# A minibinder against a Thermoleophilia nucleotidyltransferase domain-containing protein

The starting design covers a helical face of the target, a nucleotidyltransferase domain-containing protein from Thermoleophilia. Leucine, methionine and aromatic side chains form an oily patch there, bordered by charged residues, notably arginines. The 74-residue binder meets it mainly with its second and third helices. All structures and changes in binding described here are predictions, not measurements.

Target sequence: MRETGGVTKVDAGTSVPPIGALERDRLARALDRDHVVAGMLFGSQAAGHAGALSDIDIAVWLDPELPGEERIALRRDLSLAAIEALGTDEIDMVVLNGAPPLLRHRVLAGGTRLFDRDPRARVRLETKAMLDYFDTAPLRQVLAAGRRRRIEEERFGRR

Starting binder: MREEFRERLIKLGKKFPRIVQRLKKSDDDRDLVEVLKPIERRVDYILHSGDGPSPESIEFVFRVLRDVADQFEE

Computed backbone of the complex, before any changes:
């Protein structure tokens, strides 16, 4: 975007995250290990615009058979591996297996895949997360948010 | 949401009984079969309840189900 210097809106059309292809590959290799099913970037990194101060939002699916204590330890180990791979501690590591349905939805709807170590387990986990999202209260909140946005877009509702 | 998007999601959901039948041929896929088995019913229920889902919810469902269908469709 060299022709549009100093533009405040130039980032809206860019799909390039602040971490480049080499960093993404290093990150994927660091996280692609036993008991990790798949990994994703989400948040501003996945949307293709990350300010200089944005955290790097990472989400993982872990082995659903992994006991809770081992899951906690693995999350910590993965966070450390991500910090080493990227050279920054501005990392947010989310384990999707225990995450609230709304967070799962945000990650799955807007995230970008880093790696997929076990495609069949991933598909099972993500389909179940989708079903849980629709079978619980978060589905009603999403529907209400859509109605609120439509009302806010109408001329009457804002004035 | 338009009727066109509703029809596309219904059509996508209708692929799942066939996918499930194919997967039932292998014991390795038992857990996956149980998760996928209700998909057609759940899509139908979501589309016919209340005011209908938000565009964001439809997009979410499309992304998940299409990815699954693409993985297991011949």
């Amino acid at each position: 975007m060299r022709e549009t210097g100093g533009v405040t809106k130039v980032d809206a059309g860019t799909s390039v995250p602040p971490i480049g292809a080499l960093e993404r590959d290093r990150l994927a290799r660091a996280l692609d290990r036993d008991h990790v099913v798949a990994g994703m970037l989400f948040g501003s990194q996945a949307a293709g615009h990350a300010g200089a101060l944005s955290d790097i939002d990472i989400a993982v699916w872990l082995d659903p058979e992994l006991p809770g204590e081992e899951r906690i330890a693995l999350r910590r180990d993965l966070s450390l591996a991500a910090i080493e791979a990227l050279g920054t501690d501005e990392i947010d590591m989310v384990v999707l297996n225990g995450a609230p349905p709304l967070l799962r939805h945000r990650v799955l709807a807007g995230g970008t895949r880093l790696f997929d170590r076990d495609p069949r387990a991933r598909v099972r986990l993500e389909t179940k997360a989708m079903l849980d999202y629709f079978d619980t209260a978060p589905l009603r909140q999403v529907l209400a948010a859509g109605r609120r946005r439509r009302i806010e877009e109408e001329r009457f509702g804002r004035r | 949401m338009r009727e066109e998007f509703r029809e596309r999601l219904i059509k996508l959901g209708k692929k799942f009984p066939r996918i499930v039948q194919r997967l039932k041929k292998s014991d390795d896929d038992r857990d996956l079969v149980e998760v996928l088995k209700p998909i057609e019913r759940r899509v139908d229920y979501i589309l016919h309840s209340g005011d209908g889902p938000s565009p964001e919810s439809i997009e979410f469902v499309f992304r998940v189900l299409r990815d699954v269908a693409d993985q297991f469709e011949e």

Each variant is built on and compared with the best design so far, called the parent.

## 1. Val35Glu/Ser54Phe

Given Val35Glu/Ser54Phe, the variant is expected to bind about as well as the parent. On helix 2, Val35 rests against target Arg124 and Thr127, whereas Glu35 lies against Leu131. Loop residue Ser54 grazes target Val142 and Leu143, but the larger phenylalanine finds no lasting contact. Binder Ser57 gains a hydrogen bond to target Tyr133. Gains and losses may cancel, and the parent stays.

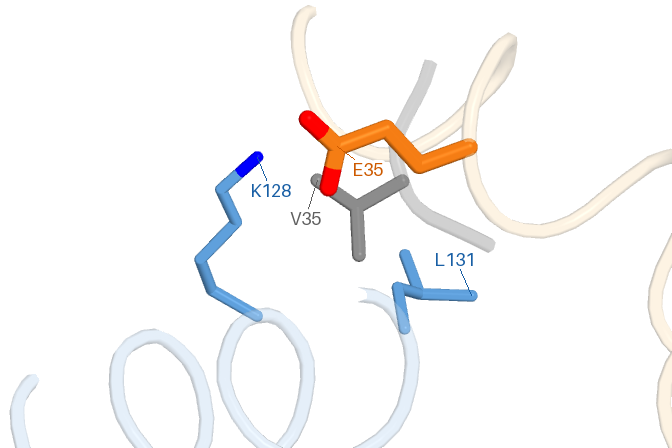
Val35Glu near target Lys128 and Leu131, with the old binder overlaid on the new pose, the old side chain gray, the new one orange and target residues blue. Each close-up shows one of several predicted models, with close polar atoms joined by dashes; the description keeps to bonds found in a majority of the models.

## 2. Glu56Ile/Phe60Met

Glu56Ile/Phe60Met is predicted to destabilize the complex. Both positions are on helix 3. Glu56 only brushes target His105, but Phe60 sits among His105, Leu108, Ala109, Met130, Tyr133 and Phe134. The variant has no reliable pose. Flexible methionine may fill this hydrophobic pocket less well than a flat ring, though the changes are not separated. Neither is kept.

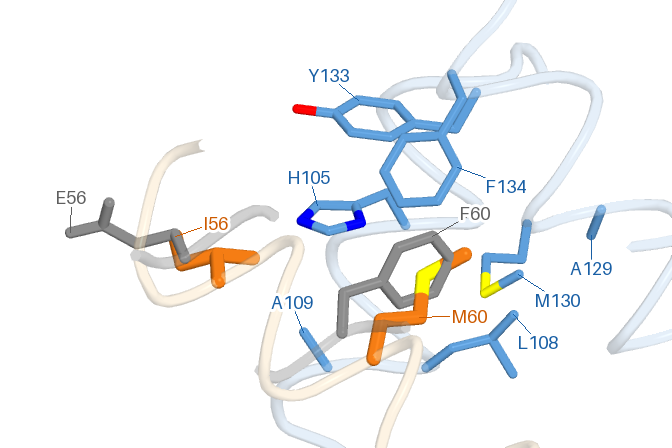
Phe60Met and Glu56Ile with target residues including His105, Leu108, Met130 and Phe134.

## 3. Asp29Pro

Asp29Pro in the binder weakens predicted binding. Asp29, in the loop before helix 2, forms a salt bridge with target Arg120. Proline removes the charge and constrains the backbone, and either could matter, but the variant's placement is too uncertain to tell. Asp29 stays.

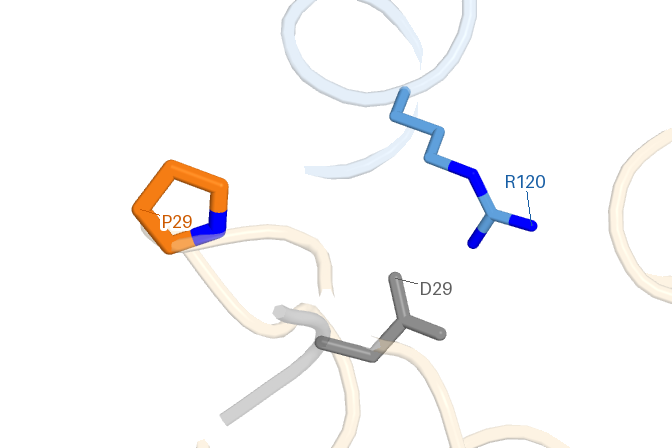
Asp29Pro near target Arg120, with the variant overlaid on the parent's pose.

## 4. Arg42Tyr/Ser57Thr

With Arg42Tyr/Ser57Thr, the computed outcome is a large improvement. On helix 2, Arg42 lies against target Leu131 and pairs with Asp135; Tyr42 instead meets Met130 and Phe134. On helix 3, Ser57 touches target Phe134, whereas Thr57 both hydrogen-bonds to and nestles against His105 and Tyr133.

An aromatic ring plausibly suits the oily patch, and threonine offers a hydroxyl with extra nonpolar surface. The binder also shifts, with its Ile46 leaving target Phe134, so neither change can take sole credit. This variant becomes the parent.

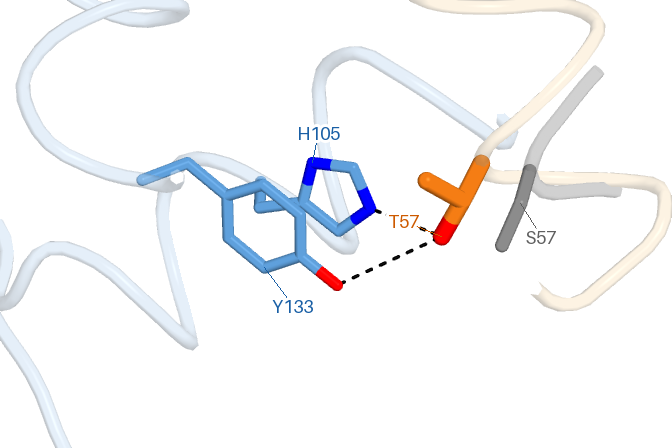
Ser57Thr beside target His105 and Tyr133, with the old binder overlaid on the new pose.

## 5. Val61Leu

The Val61Leu variant looks like a worse binder than the parent in the prediction. Val61, on helix 3, touches target Met130 and Phe134, while leucine keeps only Met130. Its longer shape seems to fit less well in this pose. The change is dropped.

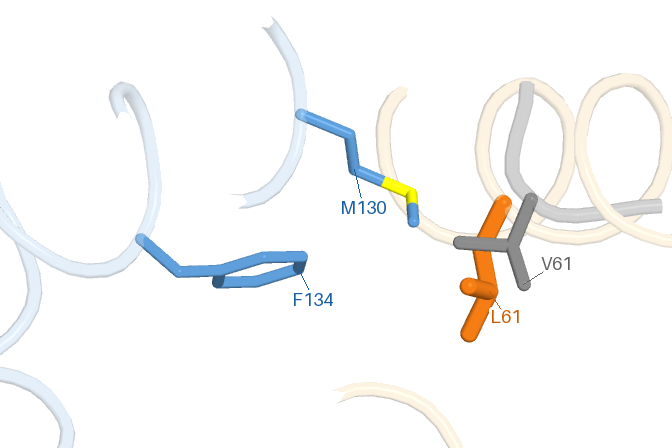
Val61Leu beside target Met130 and Phe134.

## 6. Arg41Lys/Tyr45Lys/Phe60Leu/Phe72Leu

Arg41Lys/Tyr45Lys/Phe60Leu/Phe72Leu makes predicted binding much weaker. Arg41 has no persistent contact, but Tyr45 rests on target Phe134, Phe60 fills its pocket and Phe72 lies along target Arg120. No trustworthy pose emerges. Removing these rings together probably costs too much packing surface, and the parent stands.

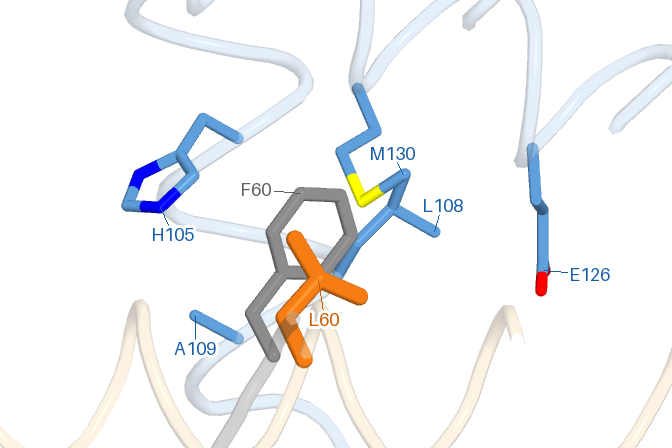
Phe60Leu among target His105, Leu108, Ala109, Glu126 and Met130.

## 7. Asp29Glu/Phe60Gln

Given Asp29Glu/Phe60Gln, the variant is expected to fall far short of the parent. Asp29 now pairs with target Arg120 and Arg124, and glutamate preserves its charge. Glutamine, however, replaces the ring in a largely nonpolar pocket with a polar amide. That makes it the likelier culprit, although no dependable pose is available to check. Both changes are discarded.

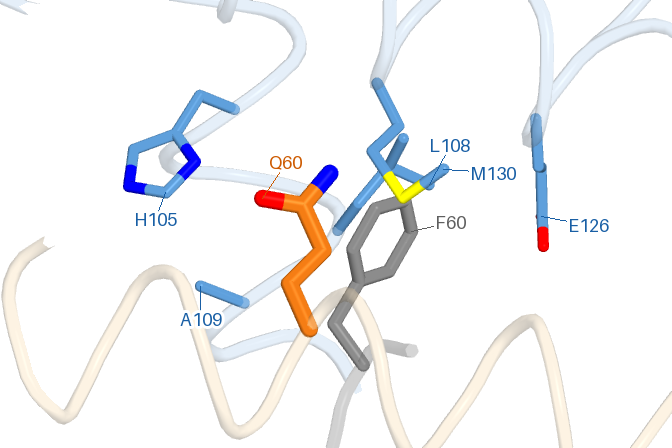
Phe60Gln among target His105, Leu108, Ala109, Glu126 and Met130.

## 8. Asp28Ala/Arg63Val/Val68Ala/Phe72Val

Asp28Ala/Arg63Val/Val68Ala/Phe72Val sharply destabilizes the modelled complex. Loop position 28 loses its backbone hydrogen bond to target Arg124. On helix 3, position 63 loses its hydrogen bond to the backbone of target Leu108, position 68 trades Thr127 for a faint touch on Val123, and position 72 leaves Arg120. The shorter helix 3 side chains apparently cannot span the gap. None of the changes is retained.

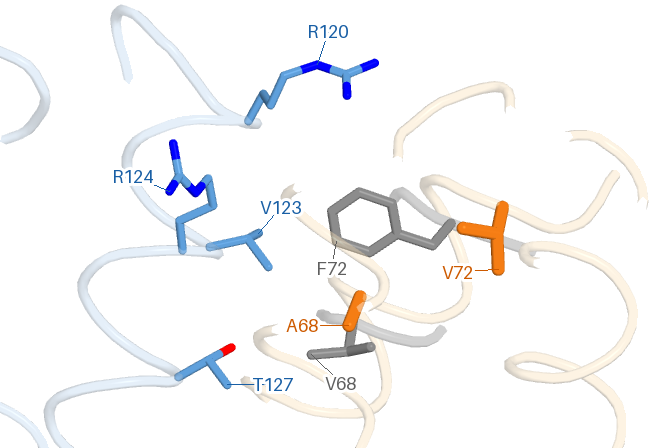
Phe72Val and Val68Ala near target Arg120, Val123, Arg124 and Thr127.

## 9. Tyr45Gln/Phe60Tyr

Tyr45Gln/Phe60Tyr in the binder weakens computed binding. Tyr60 keeps the pocket contacts and adds a hydrogen bond to the backbone of target Glu126. On helix 2, however, Gln45 gives up the tyrosine's contact with target Phe134, and binder Thr57 no longer packs against Tyr133. The lost packing may outweigh the new bond, or the pocket may accommodate a hydroxyl poorly. The parent stays.

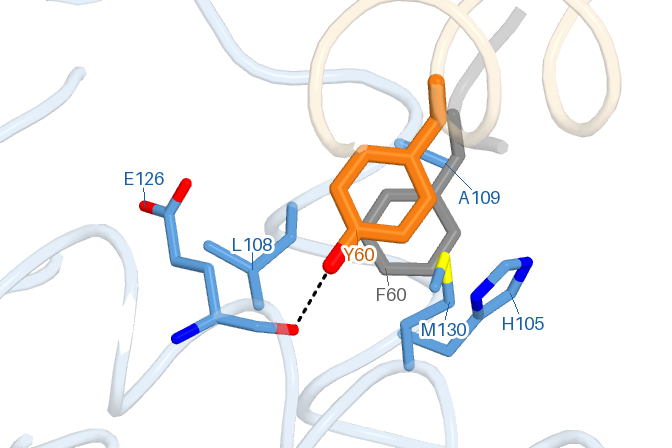
Phe60Tyr among target His105, Leu108, Ala109, Glu126 and Met130.

## 10. Val35Asn

With Val35Asn, the predicted outcome is an improvement. Valine touches target Thr127, Lys128 and Leu131, and asparagine keeps the latter two. Binder Tyr42, Val64 and Gln71 gain contacts with target Leu131, Glu126 and Arg120 respectively, while the Asp29–Arg120 and Asp31–Arg124 salt bridges disappear. A small amide may suit this partly polar rim, but the contacts do not clearly explain the gain. Asn35 is carried forward.

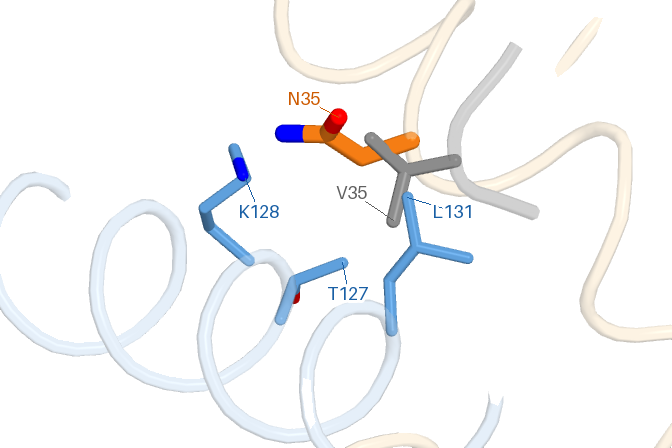
Val35Asn beside target Thr127, Lys128 and Leu131.

## 11. Phe60Arg/Phe72Trp

The Phe60Arg/Phe72Trp variant looks like a poorer binder than the parent, as modelled. Arg60 retains the pocket contacts and adds a salt bridge to target Glu126. Trp72, like phenylalanine, covers target Arg120, Val123 and Arg124. Elsewhere, binder Tyr42 loses target Leu131 and a hydrogen bond to Asp135. Partly burying a charge may cost more than the salt bridge returns, though tryptophan could also contribute. Neither change is kept.

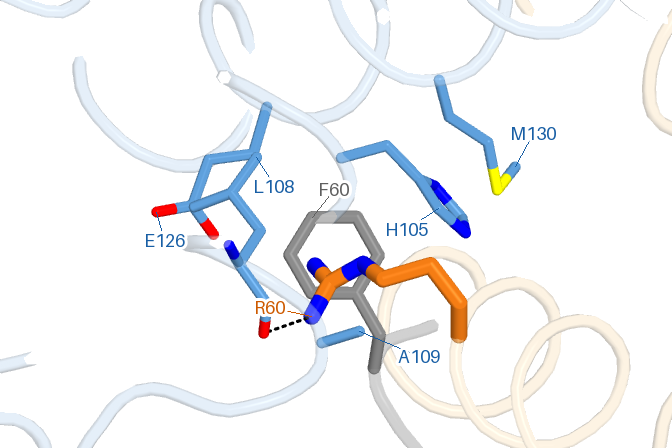
Phe60Arg among target His105, Leu108, Ala109, Glu126 and Met130.

## 12. Glu40Ile/Asp44Asn/Val61Leu/Asp70Glu

Glu40Ile/Asp44Asn/Val61Leu/Asp70Glu makes predicted binding stronger. On helix 2, neither Glu40 nor Asp44 has a lasting target contact. Ile40 now lies against Glu153, Glu154, Arg155 and Phe156 in the target's C-terminal tail. Asn44 hydrogen-bonds to the backbone of Glu152 and Arg155 and touches Phe156. The pose shifts and helix 1 joins in, with Leu12 and Phe16 against target Phe156 and Pro17 against Arg155.

Removing these acids plausibly lets the glutamate-rich tail approach, while isoleucine gives it a nonpolar seat. Leu61 again loses target Phe134, and position 70 remains out of contact, so these may be passengers, though no change is isolated here. All four enter the new parent.

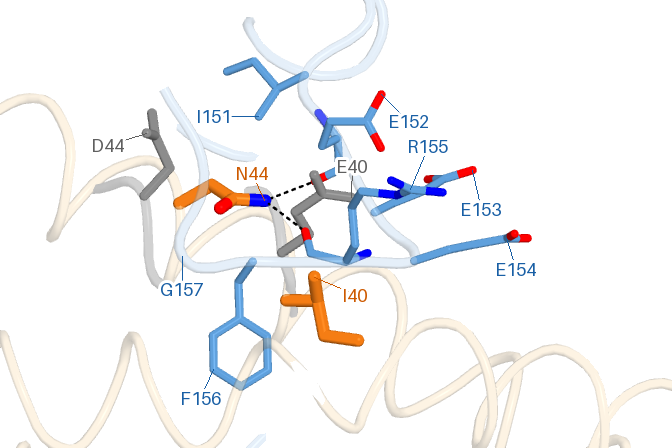
Asp44Asn and Glu40Ile with target Ile151 to Gly157, the old binder overlaid on the new pose.

## 13. Ile40Tyr/Leu47His

Given Ile40Tyr/Leu47His, the variant is expected to bind far less well than the parent. Tyr40 keeps none of isoleucine's tail contacts, and His47 loses leucine's light touch on target Phe156 and Gly157. Binder Leu12, Phe16 and Pro17 also release the tail. Tyrosine may be too bulky for the seat, although histidine could share the blame. The parent is retained.

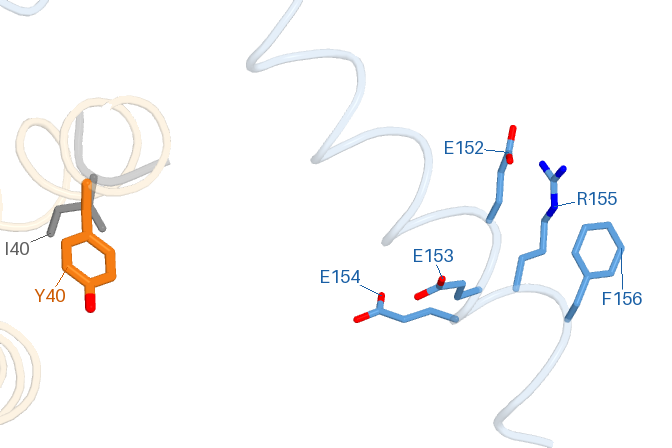
Ile40Tyr with target Glu152 to Phe156.

## 14. Leu23Tyr

Leu23Tyr is predicted to destabilize the complex. Leu23, on helix 1, makes no regular target contact, and tyrosine only skims target Arg124. The pose shifts: binder Asp29 regains target Arg120, but Leu12, Pro17 and Val20 lose Phe156, Arg155 and Glu154 respectively. The larger ring may disturb how helix 1 meets the tail. Leu23 stays.

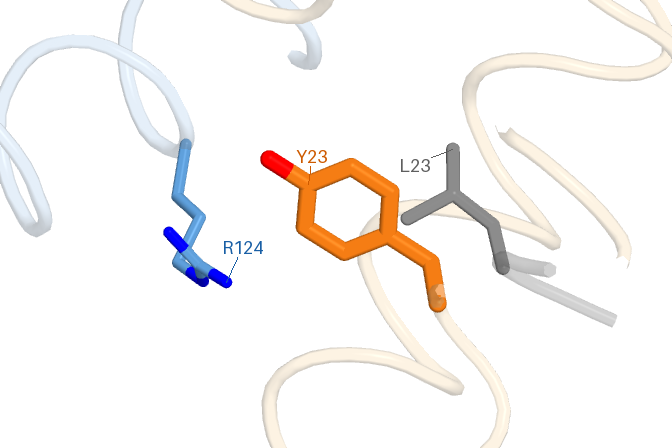
Leu23Tyr near target Arg124.

## 15. Ile10Met/Leu32Ile/Ile40Asp/Asn44Asp

Ile10Met/Leu32Ile/Ile40Asp/Asn44Asp in the binder greatly weakens modelled binding. Position 10, on helix 1, loses target Gly157, and position 32, on helix 2, moves from Thr127 to Arg124. Both new aspartates lose hold of the tail, consistent with repulsion from its glutamates and the loss of a nonpolar seat and an amide donor. The shifted pose restores salt bridges to target Arg120 and Arg124, apparently without compensating. The variant is set aside.

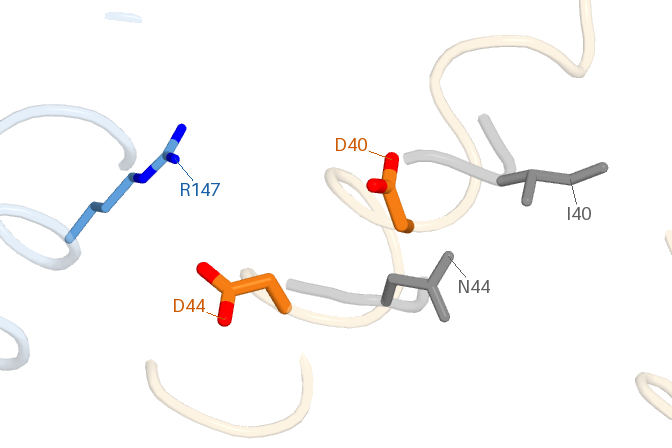
Ile40Asp and Asn44Asp with target Arg147, the old binder overlaid on the new pose.

## 16. Phe16Tyr/Pro38Ala/Tyr42Phe/Leu47Met

With Phe16Tyr/Pro38Ala/Tyr42Phe/Leu47Met, the computed outcome is a steep decline. In the parent, Phe16 touches target Phe156, Pro38 touches Leu131, Tyr42 lies against Phe134, Leu139 and Val142, and Leu47 grazes the tail. The changes are chemically modest, yet the variant cannot be placed with confidence, so the cause is unresolved. None is adopted.

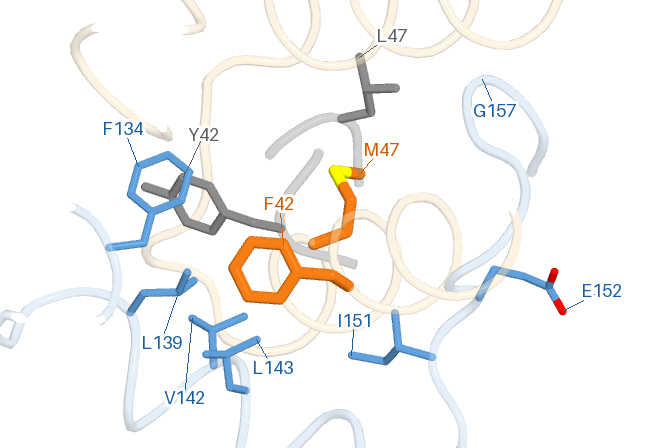
Tyr42Phe and Leu47Met with target residues including Phe134, Leu139, Val142 and Gly157, the variant overlaid on the parent's pose.

## The resulting design and what the target favors

The best design is variant 12, which carries Val35Asn/Glu40Ile/Arg42Tyr/Asp44Asn/Ser57Thr/Val61Leu/Asp70Glu. It is predicted to bind far better than the start, with a confidently modelled interface.

Final binder: MREEFRERLIKLGKKFPRIVQRLKKSDDDRDLVENLKPIIRYVNYILHSGDGPSPETIEFLFRVLRDVAEQFEE

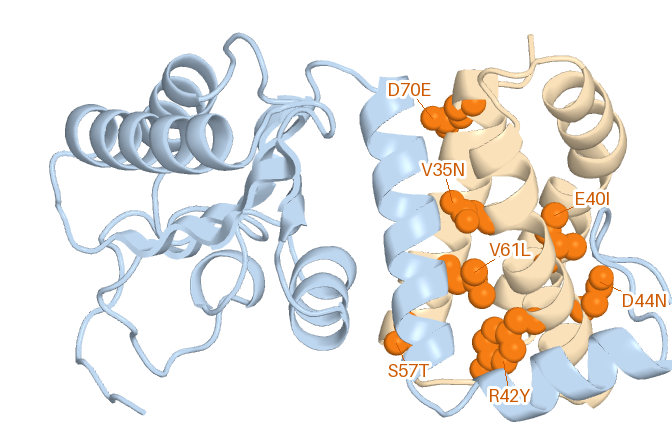
The final complex, with the target pale blue, the binder pale orange and side chains that differ from the start as orange spheres.

On the helical face, the predictions favor phenylalanine at binder position 60, among target His105, Leu108, Ala109 and Met130. Every variant replacing it fares worse, though each carries other changes. They also favor Tyr42 against target Phe134, Leu139 and Val142, Thr57 bonding to His105, and Asn35 beside Leu131. Binder Arg63, Val68 and Phe72 appear to need their reach.

At the target's tail, the predictions favor a branched nonpolar side chain at binder position 40 and a neutral amide at 44, with Leu12 and Phe16 against target Phe156. They argue against acids at 40 and 44, tyrosine at 23 or 40, proline at 29, and trading hydrophobic packing for an extra salt bridge or hydrogen bond.